# Nanobody contacts with a trypanosomatid NTF2-related export protein

The nanobody covered a surface of the NTF2-related export protein from Trypanosomatidae that was formed by helices and an adjoining strand, where hydrophobic side chains lay among polar and charged ones. All structures and outcomes described here came from model predictions, and none was measured experimentally.

Target sequence: MSEYADCTEVAKKALEFRQQFYQLLDNPERRGDIVALYAPNTPLLCEWNGHALPDTASIAAYLGGLPRTNHKVDCVDAQPLPGNERADSFLMTVHGVVTYDDEHKREFFQRFVIRKVEERYYIMNDYYRWLSEKE

Starting nanobody: QVQLAESGGGLVQPGGSLRLSCSASGGSFDFSYMGWYRQAPGKQRELVASILEGLNPITNYADSVKGRFTISRDNVEKRVYLEMNNLKPEDTAVYYCNAERGSDNYWGQGTQVTVSS

Modelled complex:
Amino acid sequence: MSEYADCTEVAKKALEFRQQFYQLLDNPERRGDIVALYAPNTPLLCEWNGHALPDTASIAAYLGGLPRTNHKVDCVDAQPLPGNERADSFLMTVHGVVTYDDEHKREFFQRFVIRKVEERYYIMNDYYRWLSEKE
Amino acid sequence: QVQLAESGGGLVQPGGSLRLSCSASGGSFDFSYMGWYRQAPGKQRELVASILEGLNPITNYADSVKGRFTISRDNVEKRVYLEMNNLKPEDTAVYYCNAERGSDNYWGQGTQVTVSS
């Protein structure tokens, strides 16, 4: 019973996080605020399309250089990490289509590891890539 | 029509405190960013503080107010607040409530804050 409640709560948190994350990413004027979602003052295990992004400064630089994006999320899956009955840490994956300002569309995959620290949820790991099948 | 109304401004001595409140009416309270801007005579309007709600609330502050001002938002009461502590004469300005929804921006009429001995 508690494991089912944890999964439901994690799913709700993942949907809220997905909405906030792509809302910021897809708005160039507000995109800079996305850095606040990444764990500060610690090395990050983040990679976007082969680019290693080991800290919040590198994330800010990389994402700030992206053109305008529009992410259409098709699927979100989330699971609590072992030993976490209150959904304080979870793994989530996102699949969908990203459209760039010049109307290029790519299927994308993104994986997050998110951990709650002192009432805030932070990205500890972020893996983003285009899927090679897109034509 | 969405309307924003500010309250809580006034005259206060240096080192004092004020709490500004902004109420939203005439529509749904589904704004993304809400915040406070200020404009002193002869100067451009500048951001004081903003807040985006979500799983991880995101706040931004002007460097000049960091550590002294705190923004908060109450979606039940449909209000945004600015707690201002350790006020300085340079904080004297008209303070405006702002809310964003999509590409639309809404502004209040402003409330005067004066910090003077």

Residues were numbered sequentially along each chain, without an antibody numbering scheme. In the starting complex, the nanobody's CDR2 made most of the contacts. Its Leu52 touched target Leu24, Leu55 lay against target Lys13, Phe17 and Tyr121, Asn56 and Pro57 reached target Arg120, and Ile58 met target Asp33 and Ala36. The nanobody's Tyr33 (CDR1) and Asn60 (framework) hydrogen-bonded to target Asp33, and its Glu100 (CDR3) formed a salt bridge with target Arg30.

Each variant was made from, and compared with, the best design so far, called the incumbent. All changes were in the nanobody.

## CDR2 opposite target Leu24 and Arg30

Changing Ser50 to Arg in CDR2 improved predicted binding, and the variant became the incumbent. Serine had made no consistent contact, whereas arginine lay against target Arg30. The added contact may have outweighed both the closeness of like charges and the loss of the hydrogen bond from nanobody Asn60 to target Asp33.

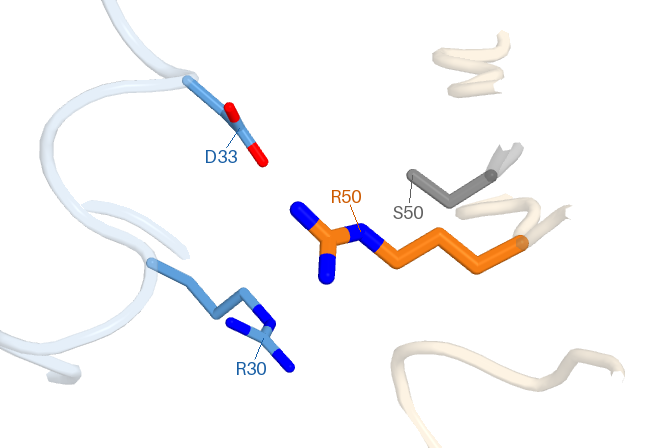
Ser50 to Arg near target Arg30 and Asp33, with the old side chain in gray, the new one in orange and target residues in blue. In every panel, a dashed line is a polar contact in that particular model; the text follows the consensus of the predictions, so the two can differ.

Leu52 to Glu, also in CDR2, produced a large predicted loss. Leucine had rested against target Gln20 and Leu24, but the variant could not be placed reliably on the target. A charge may have been poorly tolerated beside the hydrophobic Leu24.

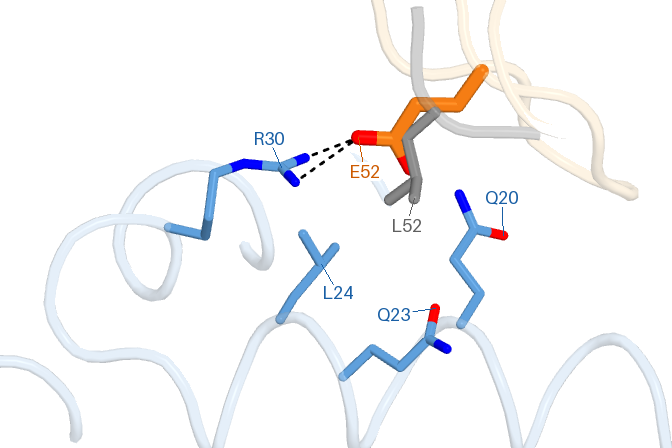
Leu52 to Glu with target Gln20, Gln23, Leu24 and Arg30.

With Leu52 to Asn and Pro57 to Glu together, predicted affinity increased, and both changes were carried forward. Asn52 replaced leucine's packing with a hydrogen bond to target Gln20, while Glu57 kept proline's backbone hydrogen bond to target Arg120. Nanobody Ser32 also gained contact with target Gln23, and Leu55 with target Glu16. The pairing of two neutral amides was a plausible benefit, but neither change was tested alone.

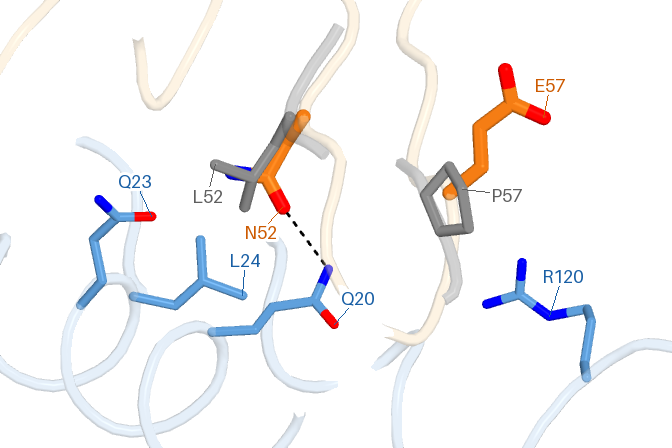
Leu52 to Asn and Pro57 to Glu with target Gln20, Gln23, Leu24 and Arg120.

The Arg50 to Ala variant was expected to be a weaker binder. In this incumbent, arginine both touched target Arg30 and formed a salt bridge with target Asp33, and alanine held neither contact. Nanobody Ser32 and Tyr33 also lost their packing against target Gln23 and Leu24, respectively, suggesting that the long side chain helped to seat CDR1.

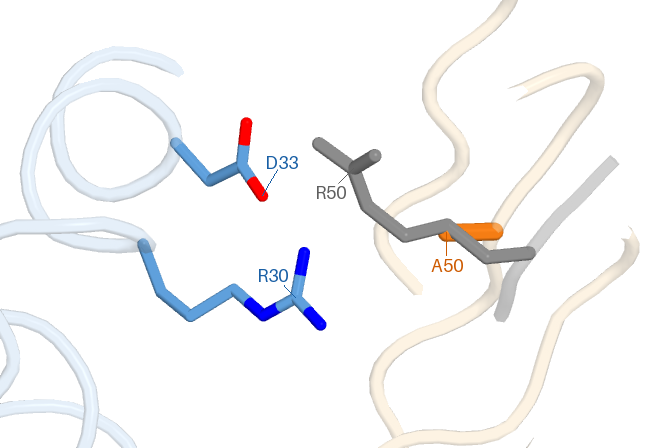
Arg50 to Ala with target Arg30 and Asp33.

## The CDR2 loop around target Gln20 and Tyr121

Predicted binding was sharply reduced by Asn56 to Trp. Asparagine had sat among target Leu37, Arg120 and Tyr121, with one hydrogen bond to the Tyr121 backbone and another from its own backbone to target Gln20. No dependable binding position emerged for the variant, possibly because the indole ring was too large for this space.

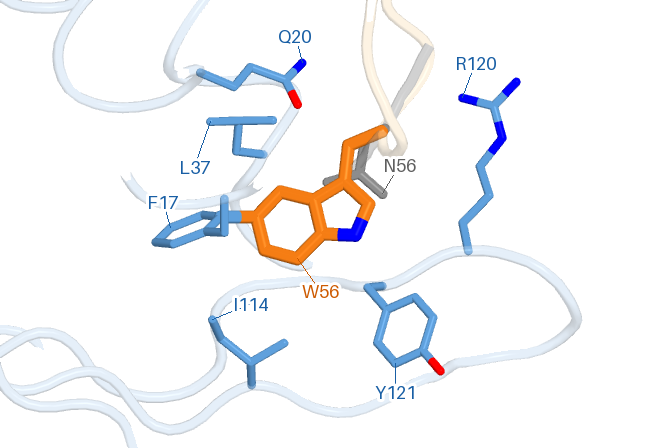
Asn56 to Trp with target Phe17, Gln20, Leu37, Ile114, Arg120 and Tyr121.

Gly54 to Val left predicted binding essentially unchanged, so the incumbent was retained. Glycine had only grazed target Gln20, whereas valine contacted target Glu16, Gln19 and Gln20. The salt bridge from nanobody Arg50 to target Asp33 was lost. Extra nonpolar contact with this polar stretch brought no net advantage.

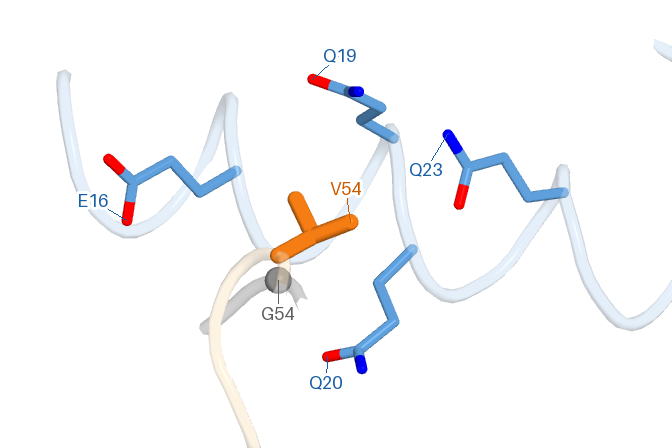
Gly54 to Val with target Glu16, Gln19, Gln20 and Gln23.

A variant combining Gly54 to Asn with Leu55 to Val was inferior by the score. Asn54 made fuller contact with target Gln20. Val55 still met target Glu16, Phe17 and Tyr121, but lacked leucine's contact with Lys13 and its backbone hydrogen bond to Gln20. The Arg50 salt bridge disappeared, as did contact between nanobody Ile58 and target Leu37. Valine may have been too short, although its effect was not isolated.

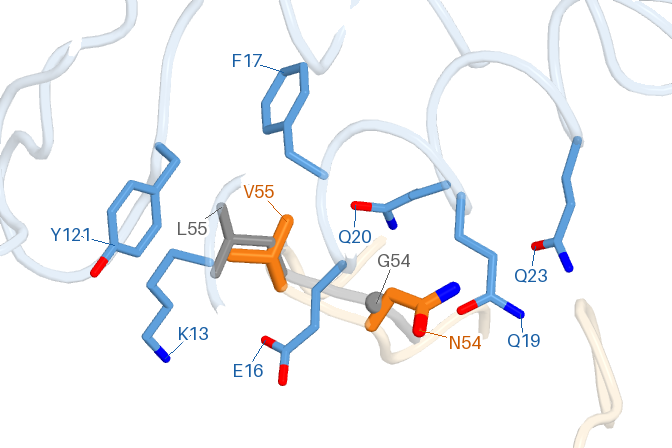
Gly54 to Asn and Leu55 to Val with target Lys13, Glu16, Phe17, Gln20 and Tyr121.

When Asn52 to Lys was paired with Asn56 to Asp, predicted affinity decreased greatly. Two neutral amides, hydrogen-bonded respectively to target Gln20 and the Tyr121 backbone, gave way to charged groups, and the modelled complex became unreliable. Either charge could have been costly to bury near the target's leucines.

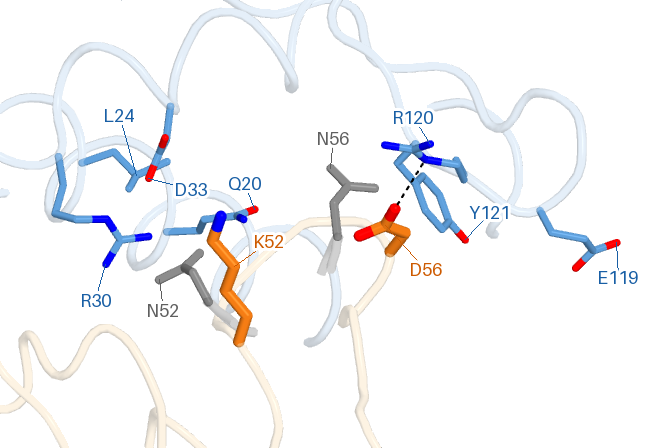
Asn52 to Lys and Asn56 to Asp with target Gln20, Leu24, Arg30, Asp33, Arg120 and Tyr121.

Asn52 to His scored about level with the incumbent and was not adopted. Histidine preserved the hydrogen bond to target Gln20, added one to Gln23, and lay against Gln20 and Leu24, while nanobody Ser32 lost touch with Gln23. The position thus appeared to accept a larger polar side chain that could still bond to Gln20.

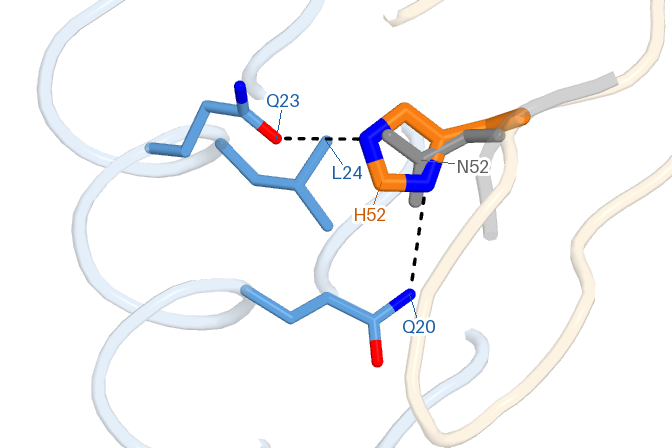
Asn52 to His with target Gln20, Gln23 and Leu24.

Glu53 to Leu together with Asn56 to Val gave a large predicted gain, and this variant became the incumbent. Glu53 had scarcely reached target Gln20, and Leu53 made no lasting contact. Val56 kept the backbone hydrogen bond to target Gln20 and the packing against Leu37 and Arg120, but gave up asparagine's contacts with Tyr121. The Arg50 salt bridge was also lost, along with contacts from nanobody Ser32 to target Gln23 and from Leu55 to target Lys13. The contacts did not explain the gain. A compact hydrophobic group may have suited Leu37, and removing Glu53 may have eased repulsion from target Glu16.

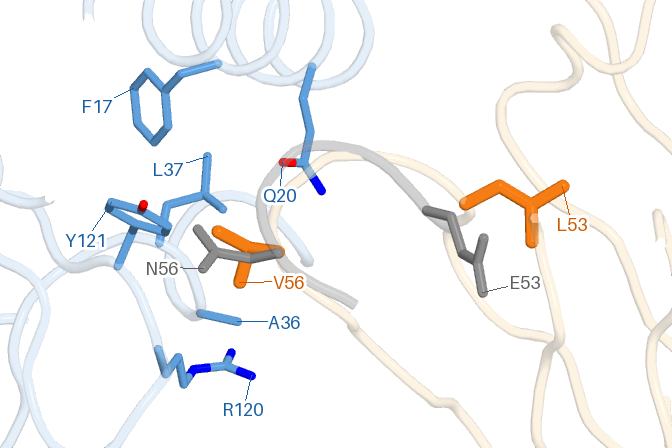
Glu53 to Leu and Asn56 to Val with target Phe17, Gln20, Ala36, Leu37, Arg120 and Tyr121.

The combination of Leu55 to Asn and Ile58 to Val was expected to be a much weaker binder. Leu55 had covered target Glu16, Phe17 and Tyr121, and Ile58 had adjoined target Asp33 and Ala36. The variant's placement was too uncertain to assign contacts. An amide would probably be a poor substitute for leucine against aromatic rings, though shortening position 58 could also have contributed.

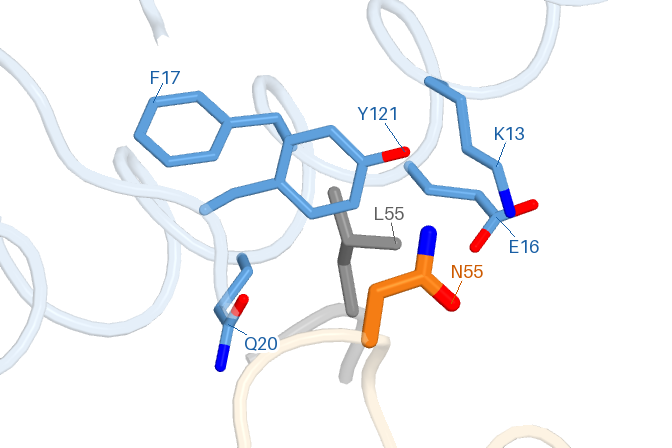
Leu55 to Asn, with the variant laid onto the earlier design's pose, beside target Lys13, Glu16, Phe17, Gln20 and Tyr121.

## CDR1 and CDR2 beside target Arg30, Asp33 and Leu37

Tyr33 to Trp in CDR1, made with Val56 to Ile, reduced predicted binding. Tryptophan stayed against target Leu24 and Arg30 and touched Asp33, but lacked tyrosine's hydrogen bond to that carboxylate. Ile56 kept target Leu37 and the backbone bond to Gln20, exchanging Arg120 for Phe17 and Tyr121. Nanobody Leu55 regained target Lys13, while Arg50 left target Arg30. Either the missing hydroxyl or the added bulk could have accounted for the result.

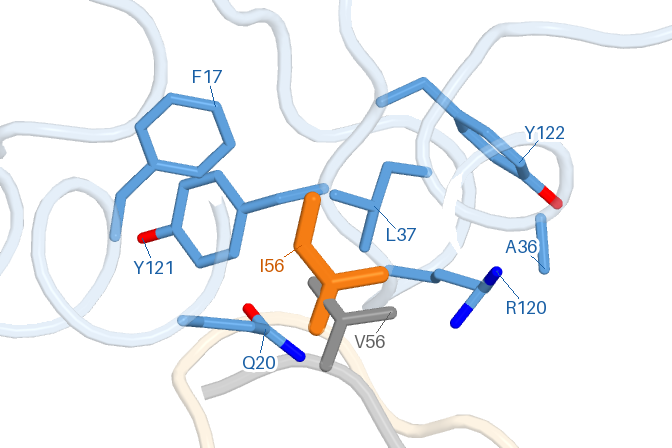
Val56 to Ile with target Phe17, Gln20, Ala36, Leu37, Arg120 and Tyr121.

A large predicted loss followed Tyr33 to Gln with Arg50 to Leu. Glutamine only brushed target Arg30, giving up tyrosine's contact with Leu24 and hydrogen bond to Asp33. Leu50, like arginine, touched target Arg30, but the salt bridge from nanobody Glu100 to that residue disappeared. Nanobody Leu55 also traded target Glu16 for Lys13. The two changes together appeared to loosen this whole flank.

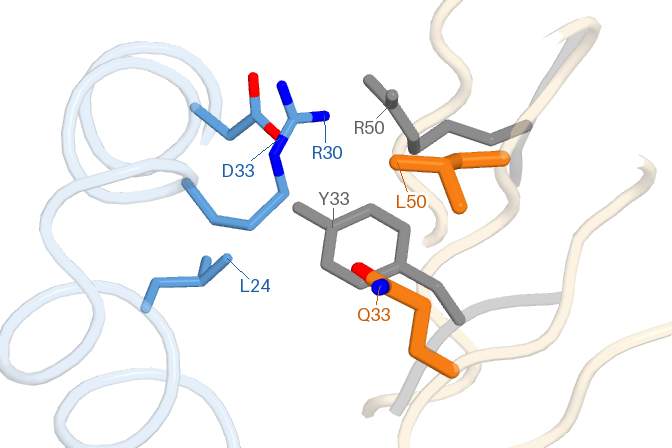
Tyr33 to Gln and Arg50 to Leu with target Leu24, Arg30 and Asp33.

Predicted affinity decreased when Arg50 to Ser and Leu53 to Glu restored two starting residues. Ser50 hardly reached target Arg30, and Glu53 made only marginal contact with target Gln20. New contacts from nanobody Leu55 to target Lys13 and from Ile58 to target Leu37 did not compensate. The result agreed with the earlier preference for arginine, but left the role of position 53 unresolved.

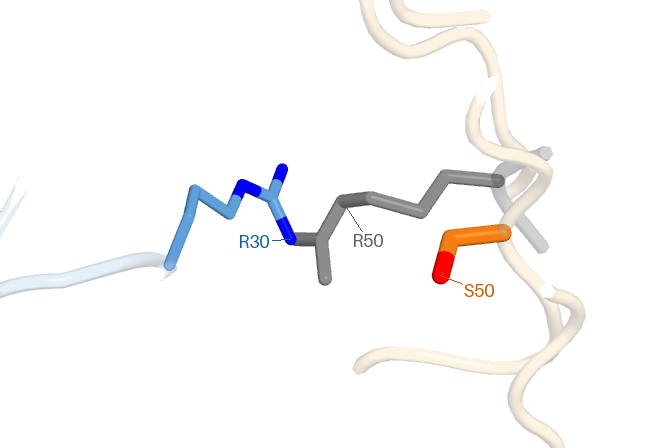
Arg50 to Ser with target Arg30.

## CDR2 across the helices and strand

The Asn52 to Val variant was far inferior by the score. Valine met target Leu24 and Asp33 but could not replace the hydrogen bond to Gln20. Nanobody Arg50 lost target Arg30, Ile58 shifted from target Asp33 to Leu37, and Leu55 gained target Lys13. Given the tolerance of histidine, this single change suggested that the polar link to Gln20 mattered more than nonpolar packing here.

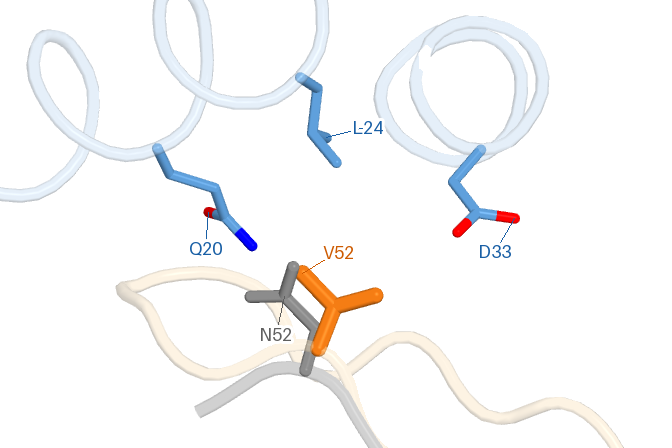
Asn52 to Val with target Gln20, Leu24 and Asp33.

For Val56 to Gly, predicted binding was greatly reduced. The backbone hydrogen bond to target Gln20 survived, but packing against Leu37 and Arg120 did not. Nanobody Asn52 and Asn60 lost their hydrogen bonds and Arg50 left target Arg30, although Leu55 and Ile58 gained contacts. Valine probably both filled the space and restrained the loop.

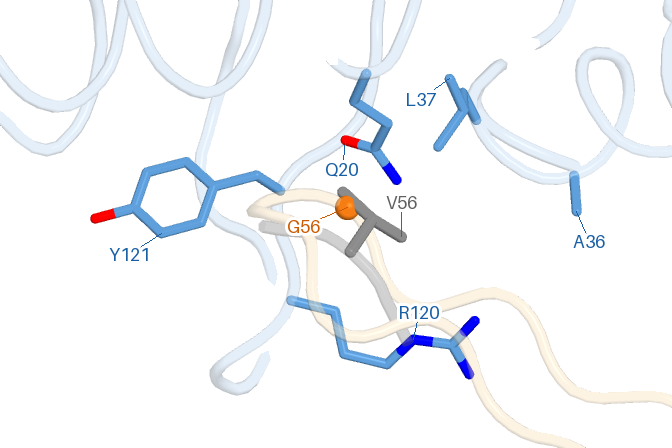
Val56 to Gly with target Gln20, Ala36, Leu37, Arg120 and Tyr121.

Arg50 to Val combined with Leu55 to Phe resulted in a predicted loss. Val50 kept only faint contact with target Arg30. Phe55 retained all of leucine's contacts and added target Lys13, while nanobody Ile58 reached target Leu37. Losing arginine could have explained the outcome, so the merit of phenylalanine remained unknown.

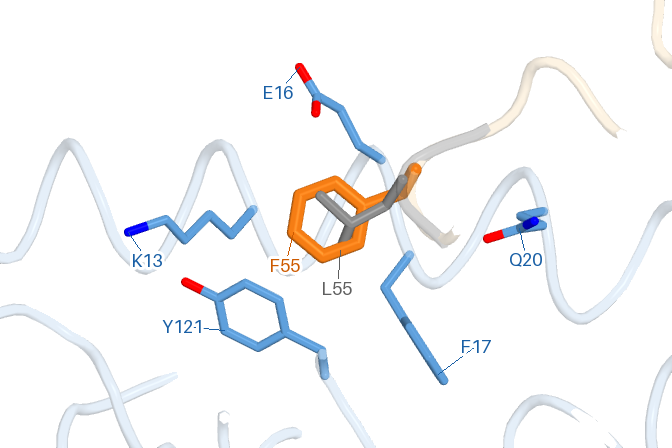
Leu55 to Phe with target Lys13, Glu16, Phe17, Gln20 and Tyr121.

With Asn52 to Leu and Val56 to Ser, the nanobody was expected to be a much weaker binder. Leu52 lay against target Gln20 and Leu24 without asparagine's hydrogen bond. Ser56 kept the backbone bond to Gln20 but exchanged valine's packing for hydrogen bonds to target Arg120 and the Tyr121 backbone. Nanobody Asp30 and Ser32 reached target Gln23 and Leu55 regained target Lys13, while Arg50 and Asn60 lost their contacts. The new polar bonds apparently could not offset what was removed.

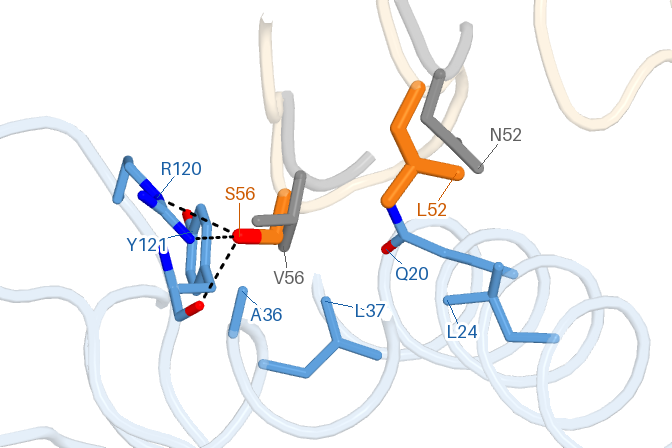
Asn52 to Leu and Val56 to Ser with target Gln20, Leu24, Ala36, Leu37, Arg120 and Tyr121.

## The assembled interface

The best design carried Ser50 to Arg, Leu52 to Asn, Glu53 to Leu, Asn56 to Val and Pro57 to Glu, all in CDR2. Its interface was modelled with confidence, and it was expected to be a much stronger binder than the starting nanobody.

Final nanobody: QVQLAESGGGLVQPGGSLRLSCSASGGSFDFSYMGWYRQAPGKQRELVARINLGLVEITNYADSVKGRFTISRDNVEKRVYLEMNNLKPEDTAVYYCNAERGSDNYWGQGTQVTVSS

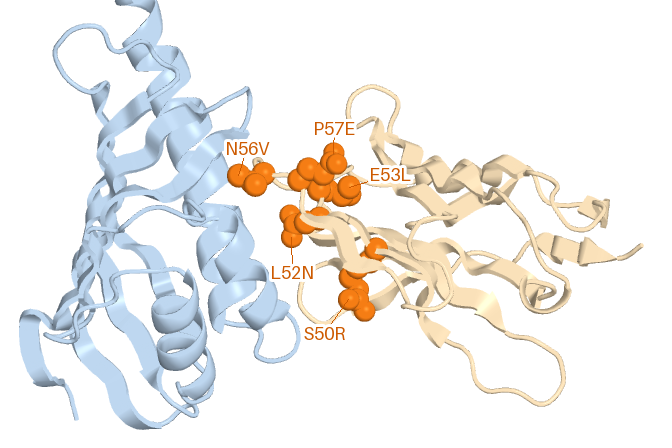
The whole final complex, with the target in pale blue, the nanobody in pale orange and side chains that differ from the start as orange spheres.

The predictions favored an interface carried by CDR2, with backbone hydrogen bonds from nanobody positions 55 and 56 to target Gln20 and from 57 to target Arg120. Position 52 preferred a neutral polar partner for Gln20, either asparagine or histidine. Position 56 appeared to need a compact hydrophobic side chain such as valine against target Leu37 and Arg120. Arginine was favored at 50, even without a persistent salt bridge. On evidence from paired changes only, the predictions also supported keeping Leu55 against target Phe17 and Tyr121, Ile58 beside target Ala36, and the nanobody's Tyr33 bonded to target Asp33. The separate contributions of the nanobody's Leu53 and Glu57 were not established.

The predictions argued against glutamate or valine at nanobody position 52, tryptophan or glycine at 56, and short side chains at 50. Additional contacts alone, as with valine at 54, were not enough to raise predicted affinity.